# Reading a Minibinder's Interface with an N-acetyltransferase Domain-Containing Protein

The target is an N-acetyltransferase domain-containing protein from Gammaproteobacteria.

Target sequence: MDFIIDRVENTGIYDSEIFELLSEVFVTGGFTSLETAKSIFEPSKVKSRGVLFVSKEINTNEMAGMVIVVPWTSSFSVKAKENECEMHLLGVSKKFRGHGLGRRLVEEALNFSKGSDLKKMILWTQKPMREAQNLYESHGFTQCGEMARNGIDFLVYERECT

Starting binder sequence: SLSFEELREKMLRLQALEKEVLENGPEKEKAEEIIEIAQILEDFIDEKPEEAEKFFLAIRDEIGIQTEPENLFKKMKVVIKQTKEEFEEKLKKL

Every structure and every change in binding described here was predicted by computation, not measured.

## The binder's loop, Gln66 to Glu68

The first mutant carried two substitutions in the binder's loop: threonine in place of Gln66 and alanine in place of Thr67. In the parent sequence, meaning the best design so far, the backbone of Gln66 hydrogen-bonded to the backbone of the target's Ser75. Its side chain packed against the target's Ser75 and Phe76 and hydrogen-bonded to the target's Arg149. Thr67 paired backbone to backbone with the target's Ser77, and its side chain made a further hydrogen bond to that residue's backbone.

Threonine in place of Gln66 with alanine in place of Thr67: by prediction, a far worse binder. The parent sequence stayed as it was. The model did not settle on a trustworthy placement for the mutant, so there were no new contacts to read. One likely contributor is that alanine has no hydroxyl and could not replace the side-chain hydrogen bond of Thr67, though the two substitutions cannot be separated.

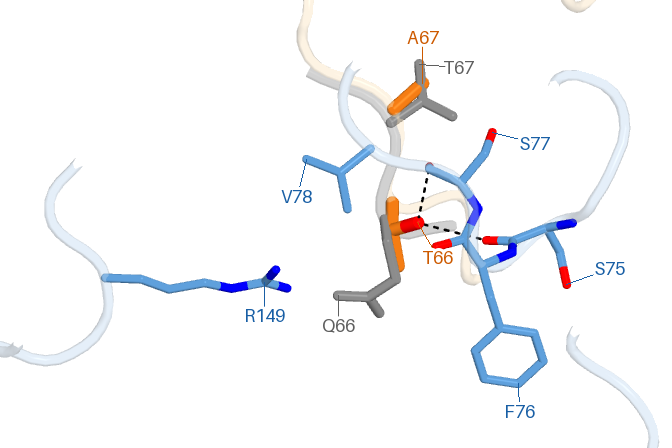
Threonine in place of Gln66 and alanine in place of Thr67, with the old side chains in gray, the new ones in orange and the target's Ser75, Phe76, Ser77, Val78 and Arg149 in blue. Only one of the repeated predictions is pictured each time, with dashes for its possible hydrogen bonds; the text counts only contacts that most of the models share.

The next mutant placed glutamate at Ala16, on the binder's first helix, and serine at Thr67. Ala16 had no steady contact with the target. Thr67 still held its backbone pairing with the target's Ser77 and its side-chain hydrogen bond to the same residue.

With glutamate in place of Ala16 and serine in place of Thr67, binding to the target was predicted to be stronger than for the parent sequence, and this mutant became the new parent. Ser67 kept the backbone pairing with the target's Ser77, although its side-chain hydrogen bond no longer appeared in the model. Elsewhere, the binder's Ile65 now packed against the target's Ser75, and the binder's Lys75 gained a hydrogen bond to the target's Ser77. Serine is smaller than threonine but keeps the hydroxyl, which may be why the loop tolerated it. How much Glu16 contributed, away from the interface, is unknown.

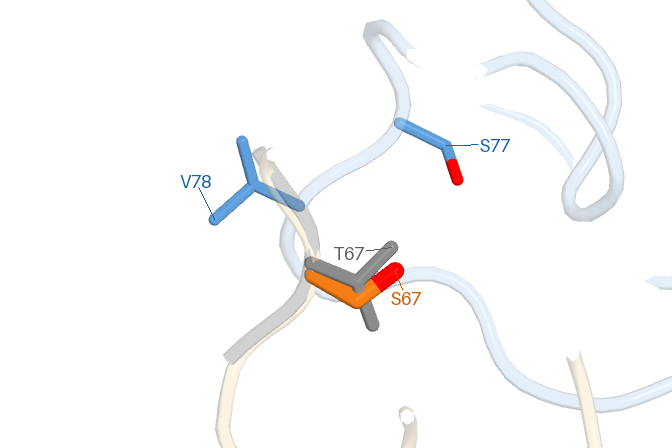
Serine in place of Thr67, shown with the target's Ser77 and Val78.

## The loop's acid and the fourth helix

Four substitutions came together in the next mutant: arginine in place of Glu68, arginine in place of Lys74, leucine in place of Lys75 and alanine in place of Val78. Glu68 sat in the loop, where its backbone paired with that of the target's Val78. Its side chain packed there too and formed a salt bridge, an attraction between opposite charges, with the target's Lys79. The other three lay on the binder's fourth helix. Lys74 packed against the target's Trp72 and formed a salt bridge with the target's Glu82. Lys75 packed against the target's Trp72 and Thr73, and its side chain hydrogen-bonded to the backbone of Ser74 and to Ser77. Val78 packed against the target's Trp72.

With these four substitutions, binding was predicted to come out far weaker than for the parent sequence, which was kept. Again the model gave no dependable pose. Arginine at position 68 would put a positive charge near the target's Lys79, also positive, so repulsion probably replaced attraction there. The result still belongs to all four substitutions together.

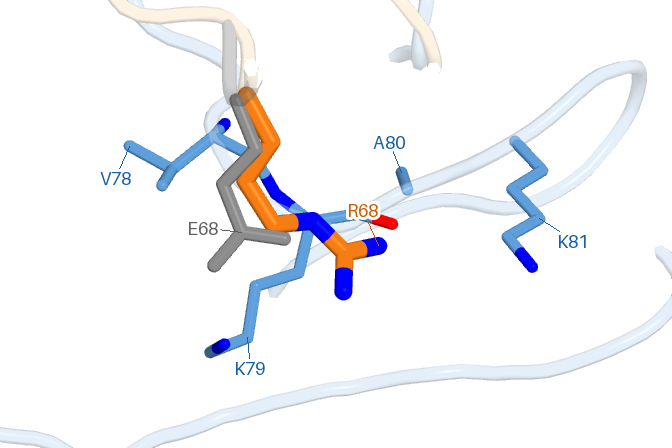
Arginine in place of Glu68, laid onto the earlier design's pose, with the target's Val78, Lys79, Ala80 and Lys81.

The following mutant had a single substitution, glutamate in place of Ala58, on the binder's third helix. Ala58 made no steady contact with the target.

Relative to the parent sequence, glutamate in place of Ala58 was predicted to make an equivalent binder, and the parent was retained. Glu58 made no steady contact either. The likely reason is simply that the position lies away from the interface.

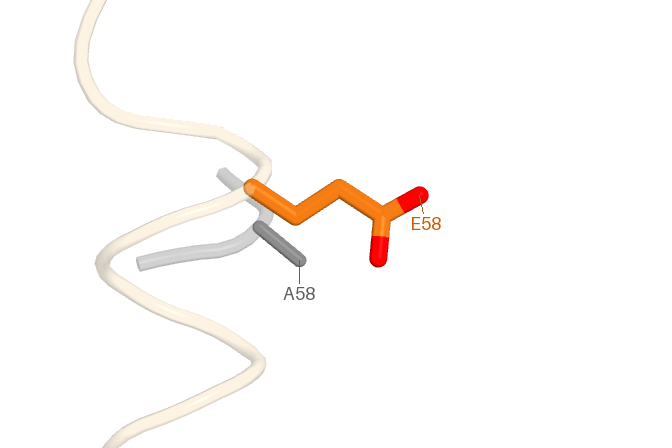
Glutamate in place of Ala58, a position with no target residue close enough to be drawn.

Next came another single substitution, glutamate in place of Lys75. In the parent sequence, Lys75 packed against the target's Trp72 and Thr73, and its side chain hydrogen-bonded to the backbone of Ser74 and to Ser77.

The model predicted that glutamate in place of Lys75 would severely weaken the interface with the target, so the parent was unchanged. No reliable pose emerged. Because nothing else had changed, the loss can be assigned to this position. Glutamate is shorter than lysine and carries the opposite charge, so it probably could not take over lysine's hydrogen bonds.

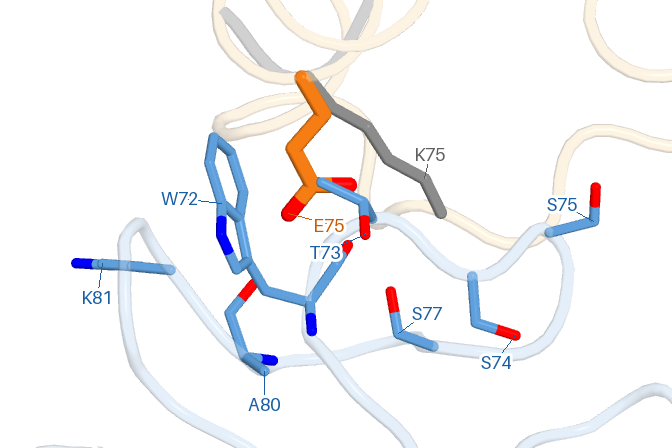
Glutamate in place of Lys75, laid onto the earlier design's pose, with the target's Trp72, Thr73, Ser74, Ser75, Ser77, Ala80 and Lys81.

## The greasy contacts at Ile65 and Val78

Two conservative substitutions were then paired: leucine in place of Ile65 and isoleucine in place of Val78. Ile65, in the loop just before Gln66, packed against the target's Ser75. Val78, on the fourth helix, packed against the target's Trp72.

Leucine in place of Ile65 with isoleucine in place of Val78: a far worse binder, according to the prediction, and the parent stayed in place. The mutant had no pose worth interpreting. Both new residues are as hydrophobic as the old ones, so the contacts do not explain so large a loss, nor do they show which substitution caused it.

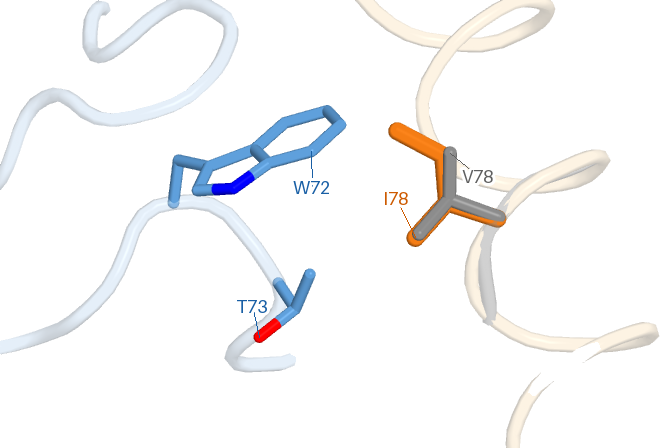
Isoleucine in place of Val78, laid onto the earlier design's pose, with the target's Trp72 and Thr73.

## The first helix near the target's Ser48

The next mutant had lysine in place of Leu22, on the binder's first helix. Leu22 had no steady contact with the target.

With lysine in place of Leu22, binding to the target was predicted to be stronger than for the parent sequence, and the substitution was carried forward. Lys22 only grazed the target's Ser48. A charged side chain may suit this spot better than a greasy one that packed against nothing on the target, but so light a contact does not fully account for the gain.

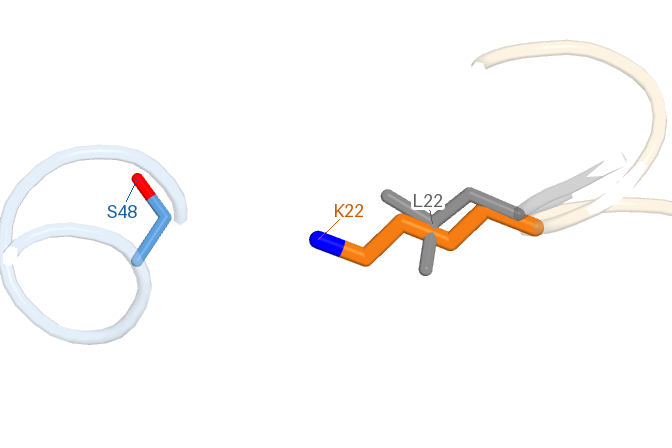
Lysine in place of Leu22, shown with the target's Ser48.

Another mutant combined arginine in place of Lys22, tryptophan in place of Gln66, isoleucine in place of Glu68 and leucine in place of Lys75. Lys22 had its slight touch on the target's Ser48. Gln66 paired through its backbone with the target's Ser75 and packed against Ser75 and Phe76. Glu68 paired with the backbone of the target's Val78, packed against that residue and held the salt bridge with Lys79. Lys75 kept its packing on the target's Trp72 and Thr73 and its hydrogen bonds to the backbone of Ser74 and to Ser77.

With these four substitutions, predicted binding came out far weaker than for the parent sequence, which remained the reference. The model offered no trustworthy placement. Isoleucine has no charge with which to keep the salt bridge to the target's Lys79, and this probably contributed, but the mutant does not separate that loss from the others.

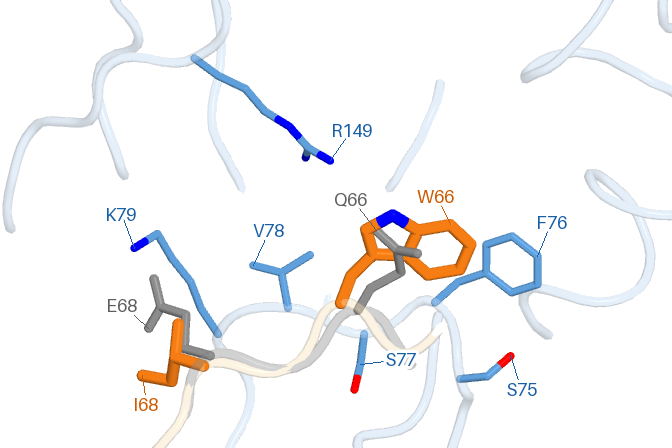
Tryptophan in place of Gln66 and isoleucine in place of Glu68, laid onto the earlier design's pose, with the target's Ser75, Phe76, Ser77, Val78, Lys79 and Arg149.

## Position 65 and the outer side of the fourth helix

A single substitution followed, tyrosine in place of Ile65. Ile65 packed against the target's Ser75.

Relative to the parent sequence, tyrosine in place of Ile65 was predicted to make a better binder of the target, and it became part of the parent. Tyr65 still packed against the target's Ser75, while the side chain of the binder's Lys75 gained a hydrogen bond to the backbone of the target's Trp72. Tyrosine is more polar than isoleucine, which may suit a stretch of the target rich in serines.

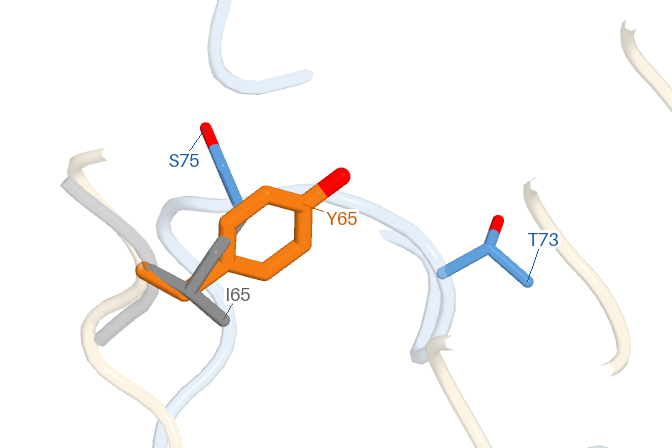
Tyrosine in place of Ile65, shown with the target's Thr73 and Ser75.

The next mutant had alanine in place of Lys74. Lys74 packed against the target's Glu82 and formed a salt bridge with it.

The model predicted that alanine in place of Lys74 would leave the interface with the target intact. Binding was about the same, and the parent was not replaced. Ala74 had only a faint contact with the target's Trp72. Alanine cannot form a salt bridge, so the one with Glu82 seems to have added little to predicted binding.

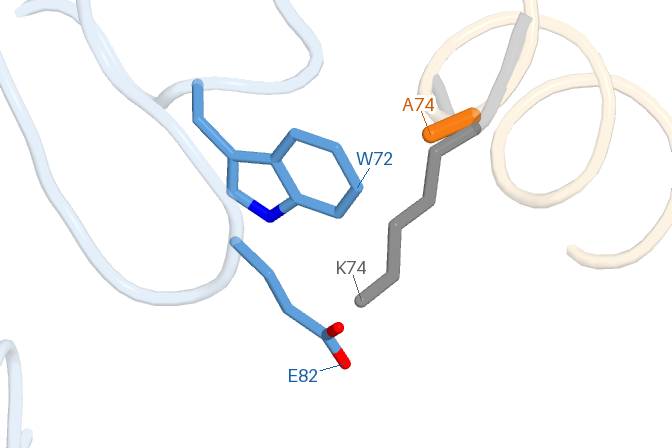
Alanine in place of Lys74, shown with the target's Trp72 and Glu82.

Four substitutions were then made at once: arginine in place of Glu68, glutamine in place of Asn71, asparagine in place of Lys75 and threonine in place of Val78. Glu68 paired with the backbone of the target's Val78, packed against Val78 and Lys79, and held the salt bridge with Lys79. The side chain of Asn71, on the fourth helix, hydrogen-bonded to the backbone of the target's Lys79, and the residue packed against Lys81. The side chain of Lys75 hydrogen-bonded to the backbone of the target's Trp72, Ser74 and Ser77, and it packed against Trp72 and Thr73. Val78 packed against the target's Trp72.

All four together: a far worse binder, by prediction, and the parent was kept. There was no usable pose. Asparagine is shorter than lysine and uncharged, so it probably could not match the reach of Lys75. The shares of the other three remain unknown.

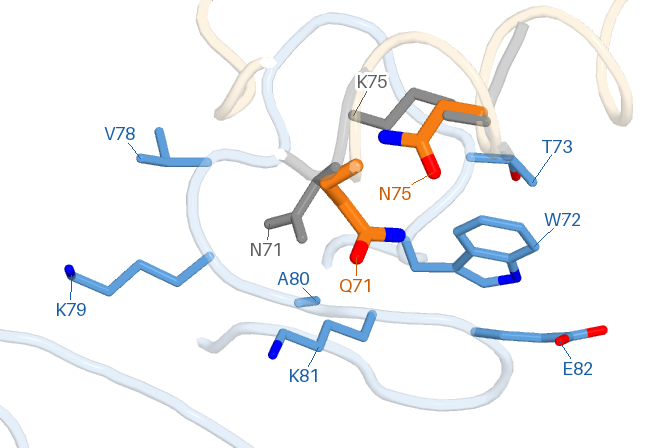
Asparagine in place of Lys75 and glutamine in place of Asn71, laid onto the earlier design's pose, with the target's Trp72, Thr73, Val78, Lys79, Ala80, Lys81 and Glu82.

The next mutant had histidine in place of Lys48, in a loop of the binder that made no steady contact with the target.

With histidine in place of Lys48, binding to the target was predicted to be about the same as for the parent sequence, which was retained. His48 touched nothing steadily. The binder's Lys74 lost its packing against the target's Glu82, with no visible cost. As with Ala58, distance from the interface is the likely reason.

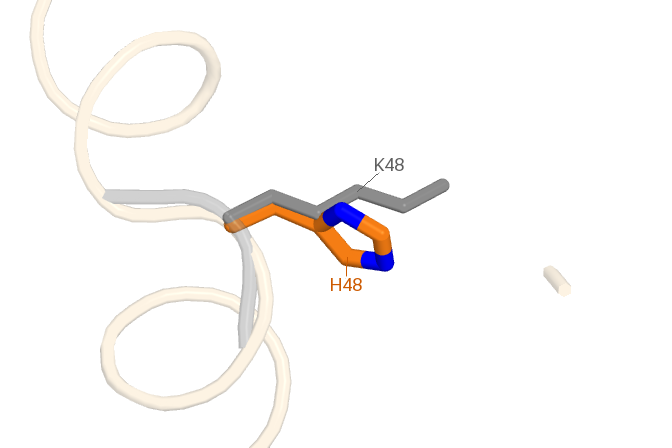
Histidine in place of Lys48, a position with no target residue close enough to be drawn.

## The loop and helix together

The following mutant brought glutamine in place of Lys22, asparagine in place of Gln66, glycine in place of Glu68 and serine in place of Val78. Lys22 lightly touched the target's Ser48. Gln66 paired with the backbone of the target's Ser75 and packed against Phe76. Glu68 had its backbone pairing with the target's Val78, its packing on Val78 and Lys79, and its salt bridge with Lys79. Val78 packed against the target's Trp72.

With this set, binding was predicted to come out far weaker than for the parent sequence, so nothing was carried forward. The model again lacked a dependable pose. Glycine has no side chain and could not form the salt bridge with the target's Lys79, a probable part of the loss, though not one this mutant isolates.

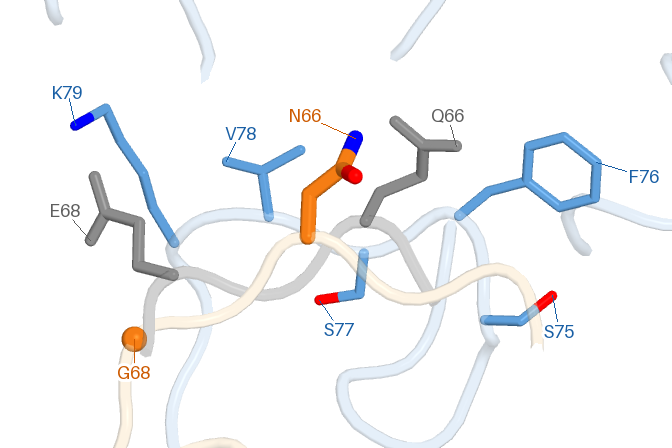
Asparagine in place of Gln66 and glycine in place of Glu68, laid onto the earlier design's pose, with the target's Ser75, Phe76, Ser77, Val78 and Lys79.

Next, asparagine in place of Asp43, histidine in place of Lys48, aspartate in place of Tyr65 and alanine in place of Lys74 were combined. Asp43, on the second helix, and Lys48 had no steady contact with the target. Tyr65 packed against the target's Ser75, and Lys74 packed against and formed a salt bridge with Glu82.

Relative to the parent sequence, the four substitutions were predicted to make a better binder of the target, and all four were carried forward. Asp65 lightly touched the target's Ser74, Ser75 and Ser77, and Ala74 grazed Trp72. The binder's Lys75 lost its hydrogen bond to the backbone of Trp72. The changes at Lys48 and Lys74 had each been neutral alone, so the gain may come from Asn43, Asp65 or the combination. A small, polar aspartate plausibly suits the nearby serines, but the contacts do not settle the matter.

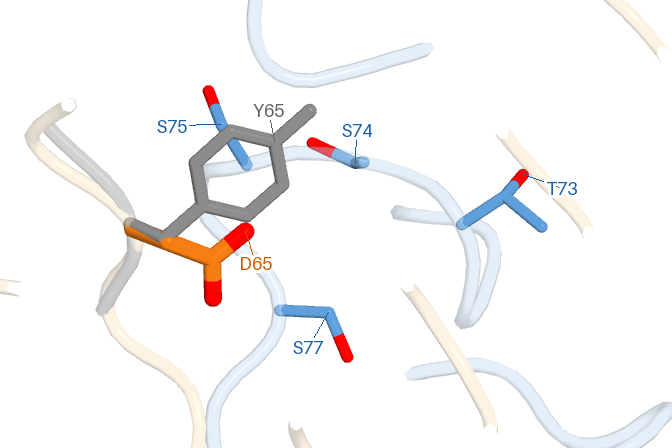
Aspartate in place of Tyr65, shown with the target's Thr73, Ser74, Ser75 and Ser77.

Another mutant placed leucine at Gln66, isoleucine at Asn71, leucine at Ala74 and alanine at Val78. Gln66 paired with the backbone of the target's Ser75 and packed against Phe76. The side chain of Asn71 hydrogen-bonded to the backbone of the target's Lys79. Ala74 barely reached the target's Trp72, and Val78 packed against it.

The model predicted that these four substitutions would greatly weaken the interface with the target, and the parent sequence stood. No reliable pose was available. Isoleucine cannot form a hydrogen bond through its side chain, so the link from Asn71 was probably lost, but the other changes may matter as much.

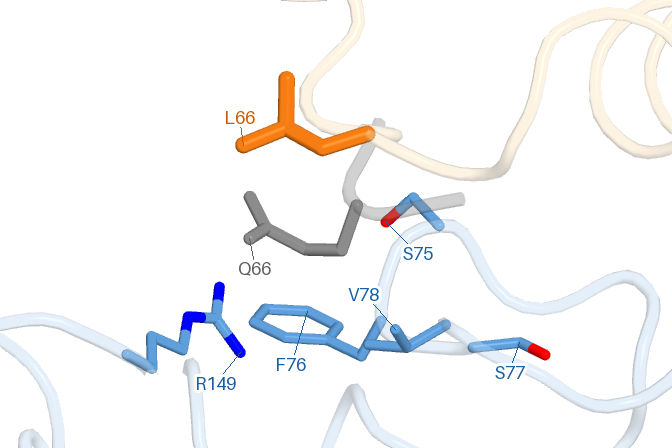
Leucine in place of Gln66, laid onto the earlier design's pose, with the target's Ser75, Phe76, Ser77, Val78 and Arg149.

The best design overall was therefore the mutant that introduced Asn43, His48, Asp65 and Ala74, which also carried Glu16, Lys22 and Ser67 from earlier steps. It was predicted to bind far better than the starting design.

Final binder sequence: SLSFEELREKMLRLQELEKEVKENGPEKEKAEEIIEIAQILENFIDEHPEEAEKFFLAIRDEIGDQSEPENLFAKMKVVIKQTKEEFEEKLKKL

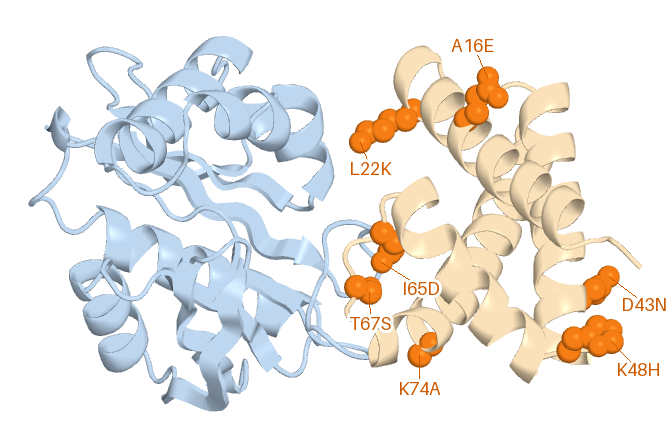
The whole final complex, with the target in pale blue, the binder in pale orange and the side chains that differ from the start as orange spheres.

## What this target wants from a binder

The predictions favor a binder that lays a loop along the target's Ser75 to Val78 and sets a helix beside Trp72 and Thr73. In the final model, the backbones of Gln66, Ser67 and Glu68 pair with the target's Ser75, Ser77 and Val78.

The clearest lesson is Lys75. Glutamate there was ruinous on its own, and the sets containing leucine or asparagine also did far worse. The position appears to need a long, positively charged side chain that can pack on Trp72 and Thr73 while hydrogen-bonding to the nearby backbone.

Position 68 seems to want an acid facing the target's Lys79. Arginine, isoleucine and glycine all appeared in failing mutants, though never alone. Position 67 seems to want a small side chain with a hydroxyl, since serine came with a gain and alanine with a loss, each alongside another change. Keeping Gln66, Asn71 and Val78 is the cautious choice: every mutant that altered them did far worse, but always in company. Val79, which packs on the target's Thr73, was never varied.

Position 65 has more freedom. Tyrosine helped on its own, and aspartate arrived with a further gain, which hints that polarity is welcome near the serines. Lys74 could become alanine at no predicted cost. Away from the interface, the substitutions at Ala58 and Lys48 were neutral, while lysine in place of Leu22 helped for reasons the contacts only partly show.

What the predictions advise against is removing the charge of Lys75 or Glu68, or changing several contact residues at once, which also hides which one mattered.